# Substitutions in a minibinder against a Pandoraea DUF4936 protein

The target was a DUF4936 domain-containing protein from Pandoraea.

Target sequence: MAAMHCYVYYRVAGAQASAARALVDALFQRMAAGSSATPRLQIRCDPVTGEHDGATSDATWMELYPDVSPGFVEQLEQQAAQLGLTQLLEGGRHVECFCDAPPCA

Starting binder sequence: GRLSERKLRNLRAALDEAREVEKKGRFSEEDRRVARAIKMLYEAYKEDEDEEARELAKEMKEVYEKILRKMRRQQ

In silico complex, binder last:
């Protein structure tokens, strides 16, 4: 069975960054229970300079959930809503899941 | 460890932002979101395994209640 990876991205206002980070940490703790894969949080960066969005401006964040099972996203978004993270973020959480492409031949 | 230190640093930063909101005499919509955020952090961390995180959560609740009281007096 091909591994599935889920990516959740959204805009975070600079003034909310500390609170959003602490809520994402709580979300990761809830989702990592019994899991072998460690979720990661990433911030969009400039591909030329390597610099990420700054603390004084809105930033794009991405949560990475490697190697998850079907049904994971429903549980994830339920927990994000229970923590209030969904309400904190004005633009909403965007979720996309990908599997490894099958090898050729 | 390092994960515990990062967790506490983020909680302290969020609490500091809320304390700055508490000092204000008027509350913007952004300030109201900050106040709601520390209430959410209290609920998330009030029973955390780390005692220091639980204490920070208690402080967040206290700050939230002070902000809420000021909002009610101004409405």
């Amino acid at each position: 069975m091909a591994a599935m990876h889920c990516y959740v991205y959204y805009r975070v206002a600079g003034a909310q960054a500390s609170a959003a980070r602490a809520l994402v940490d709580a979300l990761f703790q809830r989702m990592a229970a019994g899991s072998s894969a460690t979720p990661r949080l990433q911030i969009r960066c400039d591909p030329v300079t390597g610099e990420h969005d700054g603390a004084t401006s809105d930033a794009t964040w991405m949560e990475l959930y490697p190697d998850v099972s079907p049904g994971f996203v429903e549980q994830l978004e339920q927990q994000a809503a229970q923590l209030g993270l969904t309400q904190l973020l004005e633009g909403g959480r965007h979720v996309e899941c990908f599997c490894d492409a099958p090898p050729c031949a | 460890g390092r994960l515990s230190e990062r967790k506490l640093r983020n909680l302290r930063a969020a609490l500091d932002e809320a304390r700055e909101v508490e000092k204000k005499g008027r509350f913007s919509e952004e300030d109201r979101r900050v106040a709601r955020a520390i209430k959410m952090l209290y609920e998330a961390y009030k029973e955390d395994e780390d005692e220091e995180a639980r204490e920070l959560a208690k402080e967040m609740k206290e700050v939230y209640e002070k902000i809420l009281r000021k909002m009610r007096r101004q409405q």

All structures and binding effects described here were predicted by a model, and none was measured in an experiment.

## Binder helices 1 and 2

The first trial made the substitution Ala14Ile in helix 1 of the binder. Ala14 had no assignable partners, because the model could not place the starting design reliably on the target. The variant scored about level with that design. It too lacked a settled position, so the larger hydrophobic side chain had supplied no evident anchor. The starting sequence remained the parent, meaning the best design so far and the basis for the next trial.

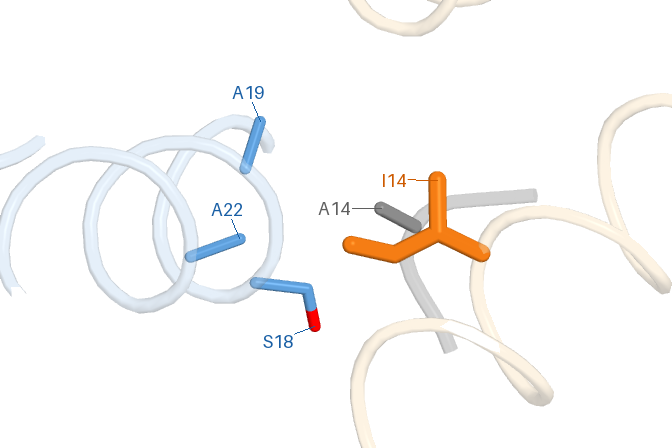
Ala14Ile near target Ser18, Ala19 and Ala22, with the old side chain in gray, the new one in orange and target residues in blue. Dashes in these pictures mark polar contacts in a single prediction; the text counts only contacts that most of the models share.

Trial 2 moved to helix 2 with Leu41Trp, exchanging an aliphatic residue with no defined partners for a broad aromatic one. The substitution was predicted to be damaging and was dropped. The binder's placement stayed uncertain, so no contact could account for the result.

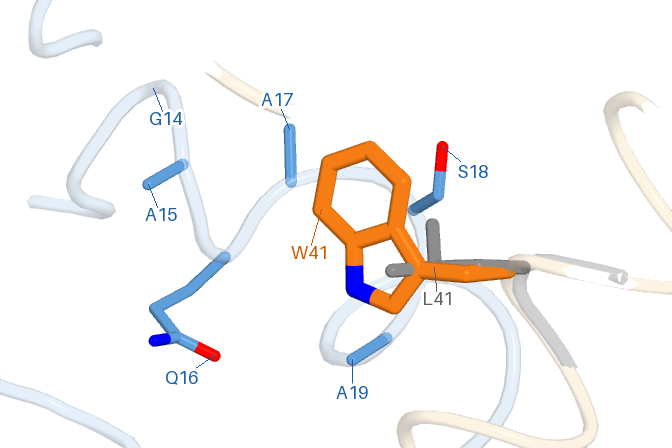
Leu41Trp with target residues Gly14 through Ala19, the old binder superimposed on the new pose.

In trial 3, Arg6Lys kept a positive charge in helix 1 while changing the group that carried it. Arg6 likewise had no established contacts. This variant scored below the parent and was set aside, again without a dependable structure to show why.

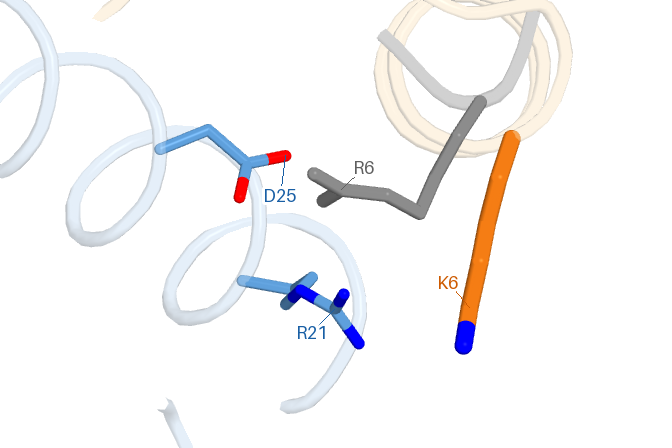
Arg6Lys beside target Arg21 and Asp25.

Trial 4 cut the same arginine back to a methyl group with Arg6Ala. The substitution was predicted to be tolerated, but it brought no gain and was not kept. The binding mode was still unresolved. Since alanine fared better than lysine, positive charge at this position did not seem to be needed.

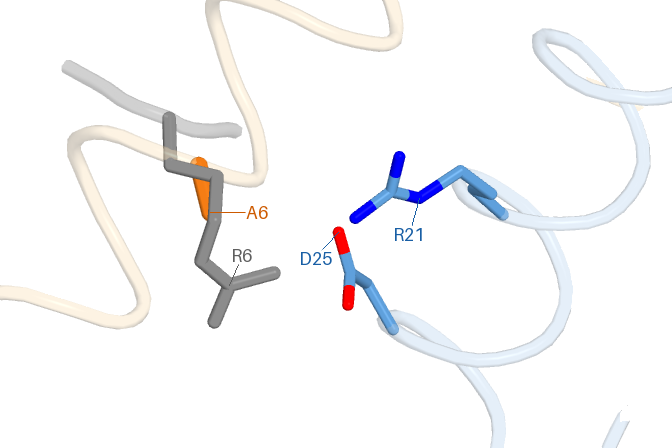
Arg6Ala beside target Arg21 and Asp25.

## Around target Ala15, Gln16 and Glu90

Trial 5 introduced Glu17His farther along helix 1, replacing an acidic residue whose partners were unknown. The variant scored above the starting design and became the parent. The binder now had a defined position, in which His17 lay against target Ala15 and formed a hydrogen bond to its backbone. Histidine can donate such a bond, unlike a charged glutamate, although simply removing the negative charge may also have helped.

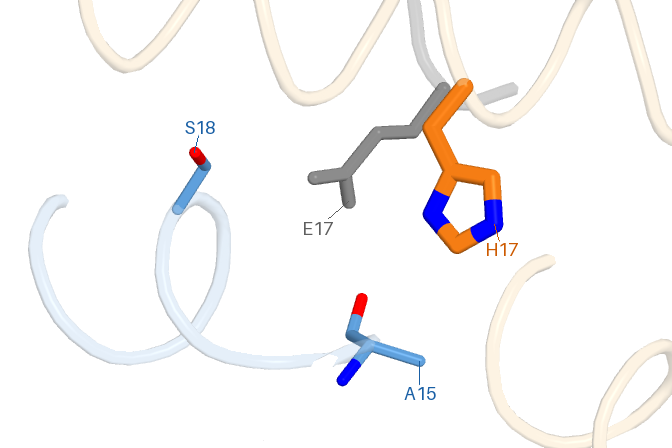
Glu17His with target Ala15 and Ser18.

Trial 6 combined His17Ile with Ala37Ser in helix 2. His17 had held its hydrogen bond and packing at target Ala15, while Ala37 only grazed target Gln16, Ala19 and Leu88. The modelled interface improved, and both substitutions were carried forward. Ile17 made only faint contact with Ala15, Ser37 kept the light contacts of alanine, and binder Glu30 came to rest against Ala15. The histidine's hydrogen bond was evidently dispensable. A small shift in the binder's seating might explain the gain, but neither substitution could be credited alone.

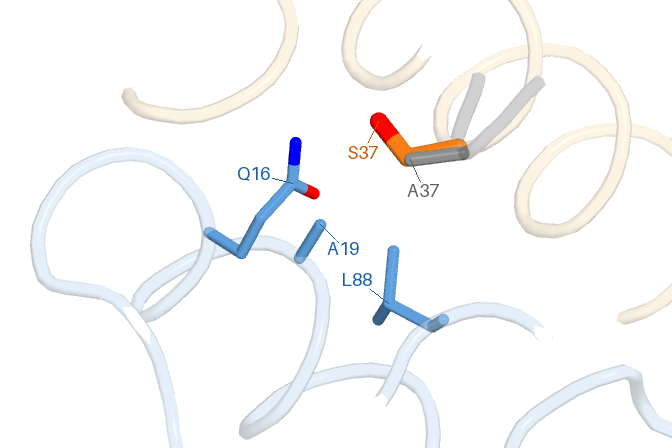
Ala37Ser among target Gln16, Ala19 and Leu88.

Trial 7 brought together Gly1Ser at the amino terminus and Arg33Lys and Glu43Lys in helix 2. Arg33 had brushed target Gln16 and Glu90, whereas Gly1 and Glu43 had no lasting contact with the target. The set was predicted to be advantageous and passed into the parent. Lys33 formed a salt bridge with Glu90, in a target loop, while Ser1 and Lys43 found no steady partners. The shorter lysine may have placed its charge better than arginine did, though the trial did not separate this from the other changes.

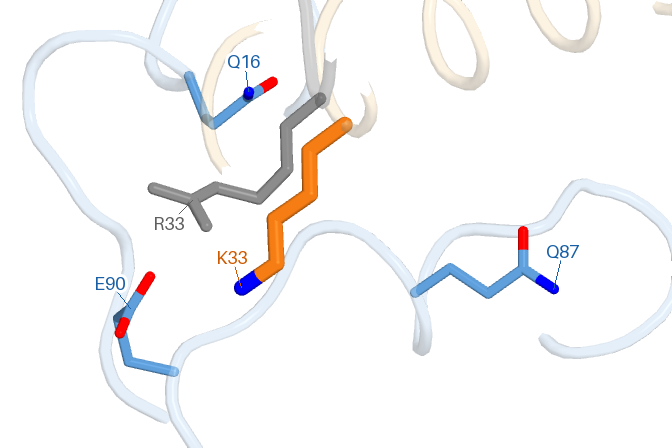
Arg33Lys with target Gln16, Gln87 and Glu90.

In trial 8, Ala14Asp was paired with Lys33Gln. Ala14 had been nestled against target Ser18 and Ala19, and Lys33 supplied the salt bridge to Glu90. The variant scored far below the parent and was discarded. The model could no longer settle on a placement for the binder. Glutamine cannot form a salt bridge, and an aspartate pressed against a small, uncharged patch would have to shed water with little compensation. Either effect, or both, could have been responsible.

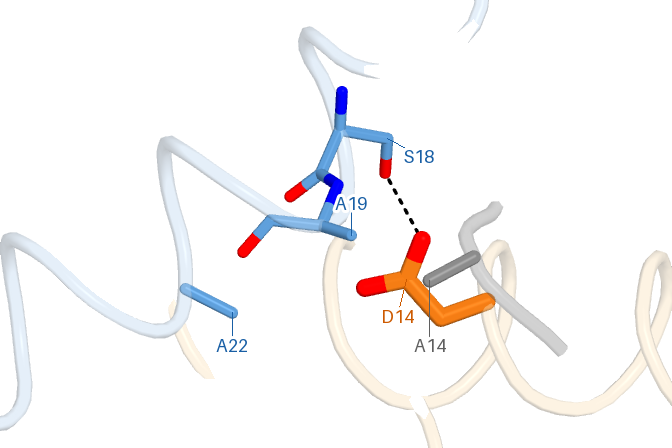
Ala14Asp facing target Ser18, Ala19 and Ala22.

## Helix 2 along the target helix and the Leu83 to Leu88 segment

Trial 9 altered helix 2 with Glu30Gln, Lys33Gly and Ser37Pro. In the parent, Glu30 leaned on target Ala15, Lys33 paired with Glu90, and Ser37 sat against Leu88. The modelled interface deteriorated sharply, and none of these changes was kept. Gln30 had no consistent partner, and the salt bridge was gone, although the backbone of Gly33 formed a hydrogen bond to target Gln16 and Pro37 packed against Gln16, Ala19 and Leu88. Glycine and proline both tend to destabilize helices, a cost that, together with the lost charge pair, probably outweighed the new contacts.

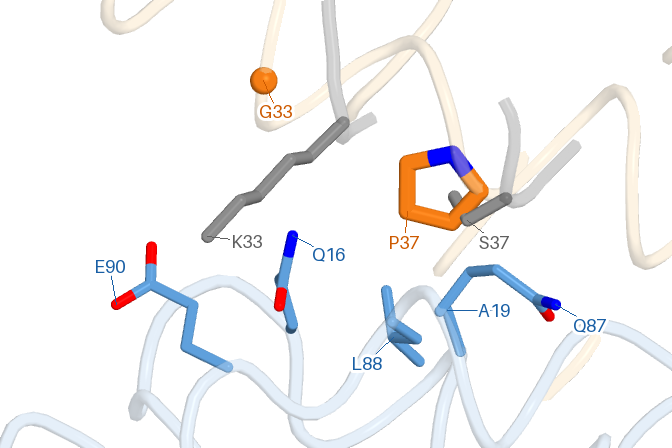
Ser37Pro and Lys33Gly with target Gln16, Ala19, Gln87, Leu88 and Glu90.

Trial 10 tested Ala44Ile alone, later in helix 2, where alanine lay just within reach of target Leu23, Ala26 and Leu83. The substitution was predicted to be damaging, so Ala44 stayed. Ile44 did pack against Leu83, but binder Met40 lost its packing with target Leu23, and binder Tyr45 lost its packing with Ala22 and Ala26. The branched side chain seems to have wedged the surfaces apart. Even in hydrophobic surroundings, a larger residue can cost its neighbors more than it gains.

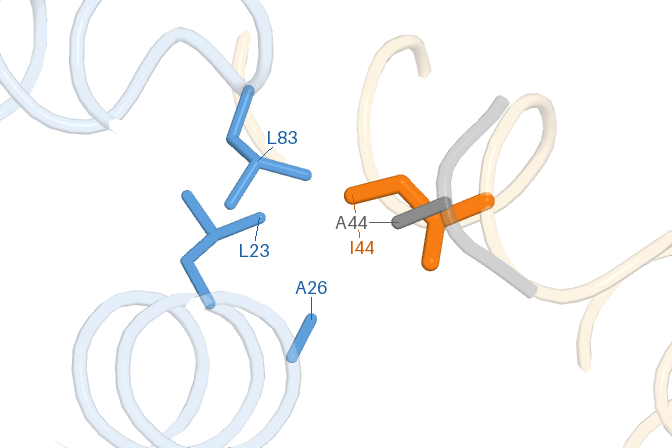
Ala44Ile among target Leu23, Ala26 and Leu83.

## The target helix from Ala15 to Asp25

Trial 11 made Glu30Ser near the beginning of helix 2, where the glutamate rested on target Ala15. The variant scored above the parent and replaced it. Ser30 only skimmed Ala15, so added contact did not explain the gain. One possibility is that a small neutral residue was easier to accommodate than a carboxylate beside an alanine, which offers no complementary charge.

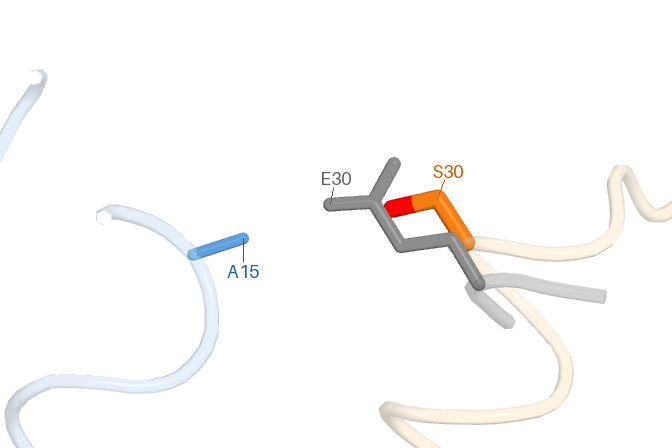
Glu30Ser next to target Ala15.

One helical turn away, trial 12 introduced Val34Phe. The valine had made only glancing contact with target Gln16. The modelled interface improved, and Phe34 was retained. It packed against Gln16 and Ala19, and its backbone formed a hydrogen bond to Gln16. Binder Ser30 now bonded to Gln16 through both backbone and side chain, and binder Asn10 gained a hydrogen bond to target Asp25. In exchange, binder Arg6, Ala14 and Tyr45 lost packing with target Arg21, Ala19 and Ala22, respectively. The ring probably filled space that valine could not reach and reseated the binder around Gln16.

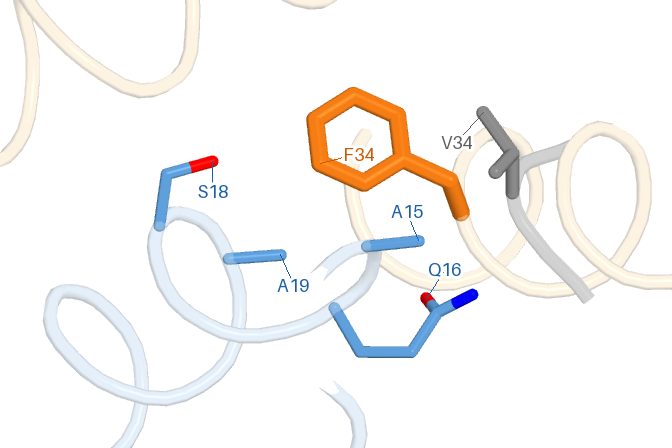
Val34Phe with target Ala15, Gln16, Ser18 and Ala19.

Trial 13 joined Asn10Arg in helix 1 with Ser30Asp. Asn10 had lain against target Arg21 and Ala22 while bonding to Asp25, and Ser30 had been bonded to Gln16. The pair was predicted to be severely damaging and was rejected. No reliable complex emerged. Arginine might have paired with Asp25, but it also brought bulk and positive charge toward Arg21, while aspartate restored an acid where replacing one had helped. The two possible costs could not be told apart.

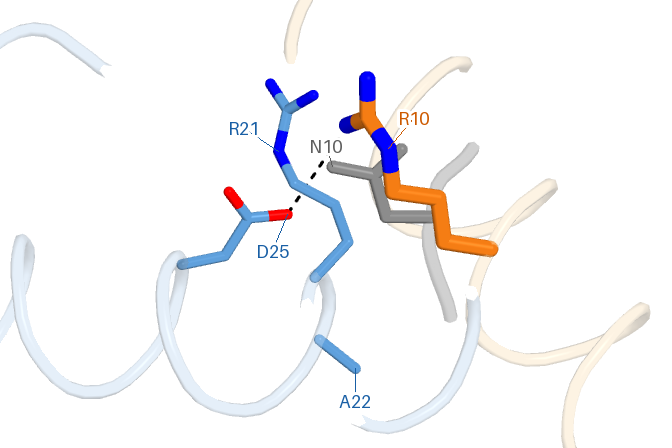
Asn10Arg near target Arg21, Ala22 and Asp25.

## The surfaces facing target Ala19, Ala22 and Leu88

Trial 14 made Phe34Tyr and Met40Thr, both in helix 2. Phe34 had covered target Gln16 and Ala19, with its backbone bonded to Gln16, and Met40 had rested on Leu83. This design scored far below the parent, which stood unchanged. Tyr34 kept the ring's packing but not the backbone bond, and Thr40 met target Leu23, Gly84 and Leu88 instead of Leu83. Binder Ser37 gained a hydrogen bond to Gln16, but Ser30 lost its bonds there, and Lys33 no longer packed against Leu88. Either the added hydroxyl or the short, branched threonine may have shifted the helix out of its favored position.

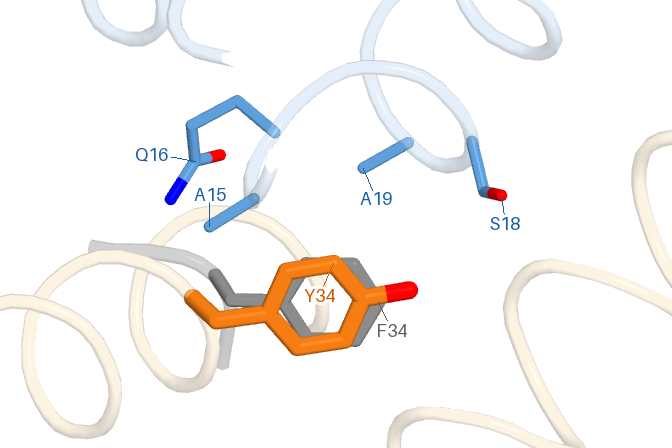
Phe34Tyr with target Ala15, Gln16, Ser18 and Ala19.

In trial 15, Ser37Ala restored the original alanine, and Lys39Tyr put an aromatic residue nearby in helix 2. Ser37 had packed against target Leu88, while Lys39 had no regular partner. The combination was predicted to be advantageous and became the parent. Ala37 kept the Leu88 contact, and Tyr39 did not steadily engage the target. Binder Lys33 gained a hydrogen bond to the backbone of Leu88, while Tyr45 lost one to the backbone of target Ala22. Alanine favors helices and suits a leucine neighbor, which may have helped. However, the reverse substitution had also been part of an improvement, so a preference over serine remained unproven.

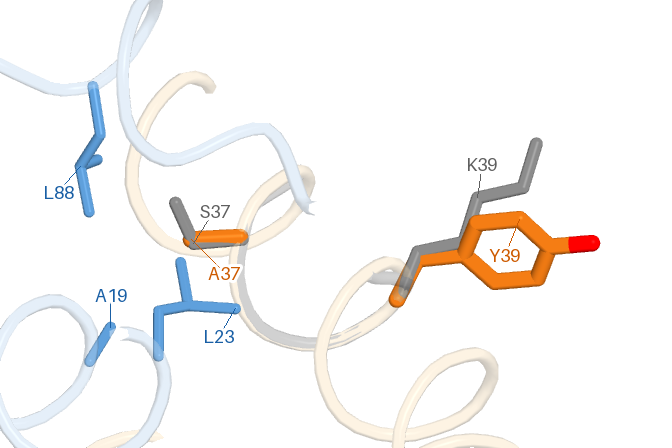
Ser37Ala and Lys39Tyr, shown with target Ala19, Leu23 and Leu88.

Trial 16 combined Asn10Asp and Leu11Val in helix 1 with Phe34Ile. Asn10 had bonded to target Asp25 and packed against Arg21 and Ala22, Leu11 had lightly touched Ala22, and Phe34 had engaged Gln16 and Ala19. The modelled interface deteriorated, and the parent was kept. Asp10 still packed in place, but its negative charge now lay close to that of Asp25. Val11 behaved much like leucine, whereas Ile34 scarcely reached Ala15 and Gln16. Binder Leu3 gained contact with target Gln29, but Ala14 lost its packing with Ser18 and Lys33 lost its hold on Leu88. Charge repulsion and the missing ring were both plausible causes.

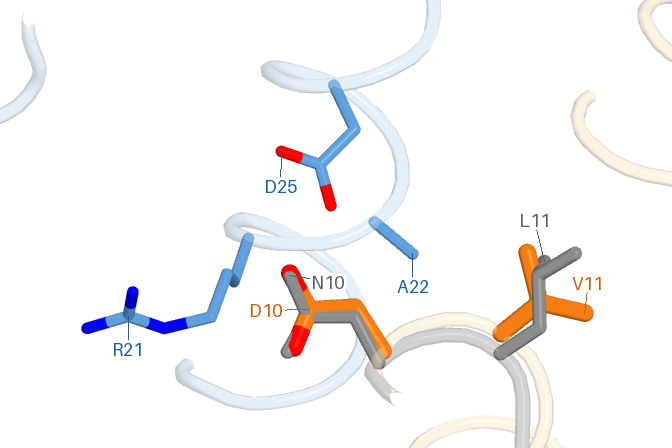
Asn10Asp and Leu11Val near target Arg21, Ala22 and Asp25.

Trial 17 removed one ring from helix 2 and added another, through Phe34Ser and Leu41Phe. Phe34 had lain over target Gln16 and Ala19, and Leu41 had fitted against Ala19, Ala22 and Leu23. The variant scored far below the parent and was not adopted. Its position on the target became uncertain. Serine probably left the space of Phe34 empty, while phenylalanine may have crowded the site of Leu41. Crowding would agree with the earlier Leu41Trp result, though this trial isolated neither change.

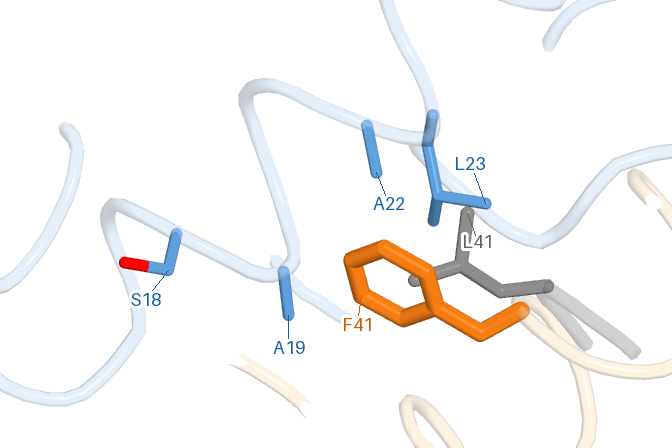
Leu41Phe facing target Ser18, Ala19, Ala22 and Leu23.

## The start of helix 1, near target Arg21

Trial 18 paired Ser4Thr with Arg6Glu. Ser4 had no persistent contact with the target, and Arg6 lay near target Arg21, another positive residue. The substitutions were predicted to be tolerated, with no clear gain, and the parent was retained. Thr4 found no partner, Glu6 just reached target Asp25, and binder Tyr45 regained its hydrogen bond to the backbone of Ala22. Because this patch carried both charges, the reversal may have traded one unfavorable neighbor for another.

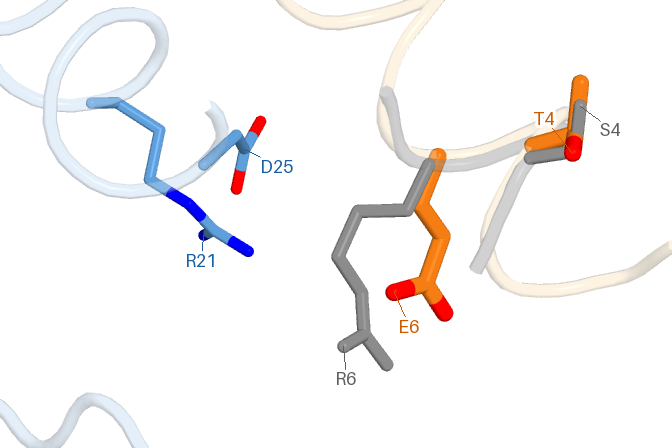
Arg6Glu and Ser4Thr, shown with target Arg21 and Asp25.

## The whole interface

The best design overall came from trial 15. It scored far above the starting design, and its interface was predicted with confidence. Relative to the start, it carried Gly1Ser, Glu17Ile, Glu30Ser, Arg33Lys, Val34Phe, Lys39Tyr and Glu43Lys.

Final binder sequence: SRLSERKLRNLRAALDIAREVEKKGRFSESDRKFARAIYMLYKAYKEDEDEEARELAKEMKEVYEKILRKMRRQQ

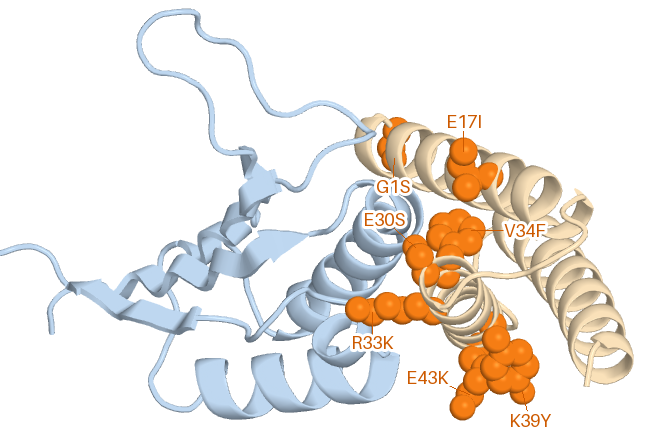
The final complex, with the target in pale blue, the binder in pale orange and side chains that differ from the start as orange spheres.

The predictions favored a binder whose helix 2 carried most of the interface. Around target Gln16, they favored a small, neutral hydrogen-bonding residue at binder position 30 and phenylalanine at 34, with lysine at 33 reaching target Leu88 and Glu90. The hydrophobic middle suited side chains of modest size: alanine or serine at 37 against Leu88, methionine at 40 against Leu83 and Gly84, leucine at 41 against Ala19, Ala22 and Leu23, and alanine at 44. Beyond these, binder Tyr45 packed against target Ala26 and bonded to its backbone, while binder Lys7 and Asp48 bonded to Gln29, although these positions were never varied. On helix 1, the favored design had a neutral asparagine at 10 for target Asp25, an alanine at 14 against Ser18, and an uncharged residue at 17.

The predictions disfavored extra bulk at binder positions 41 and 44 and, for no evident reason, lysine at 6. On the less certain evidence of combined substitutions, they also argued against acids at 10, 14 or 30, arginine at 10, threonine at 40, replacing Phe34, removing the positive charge at 33, and placing glycine or proline within helix 2.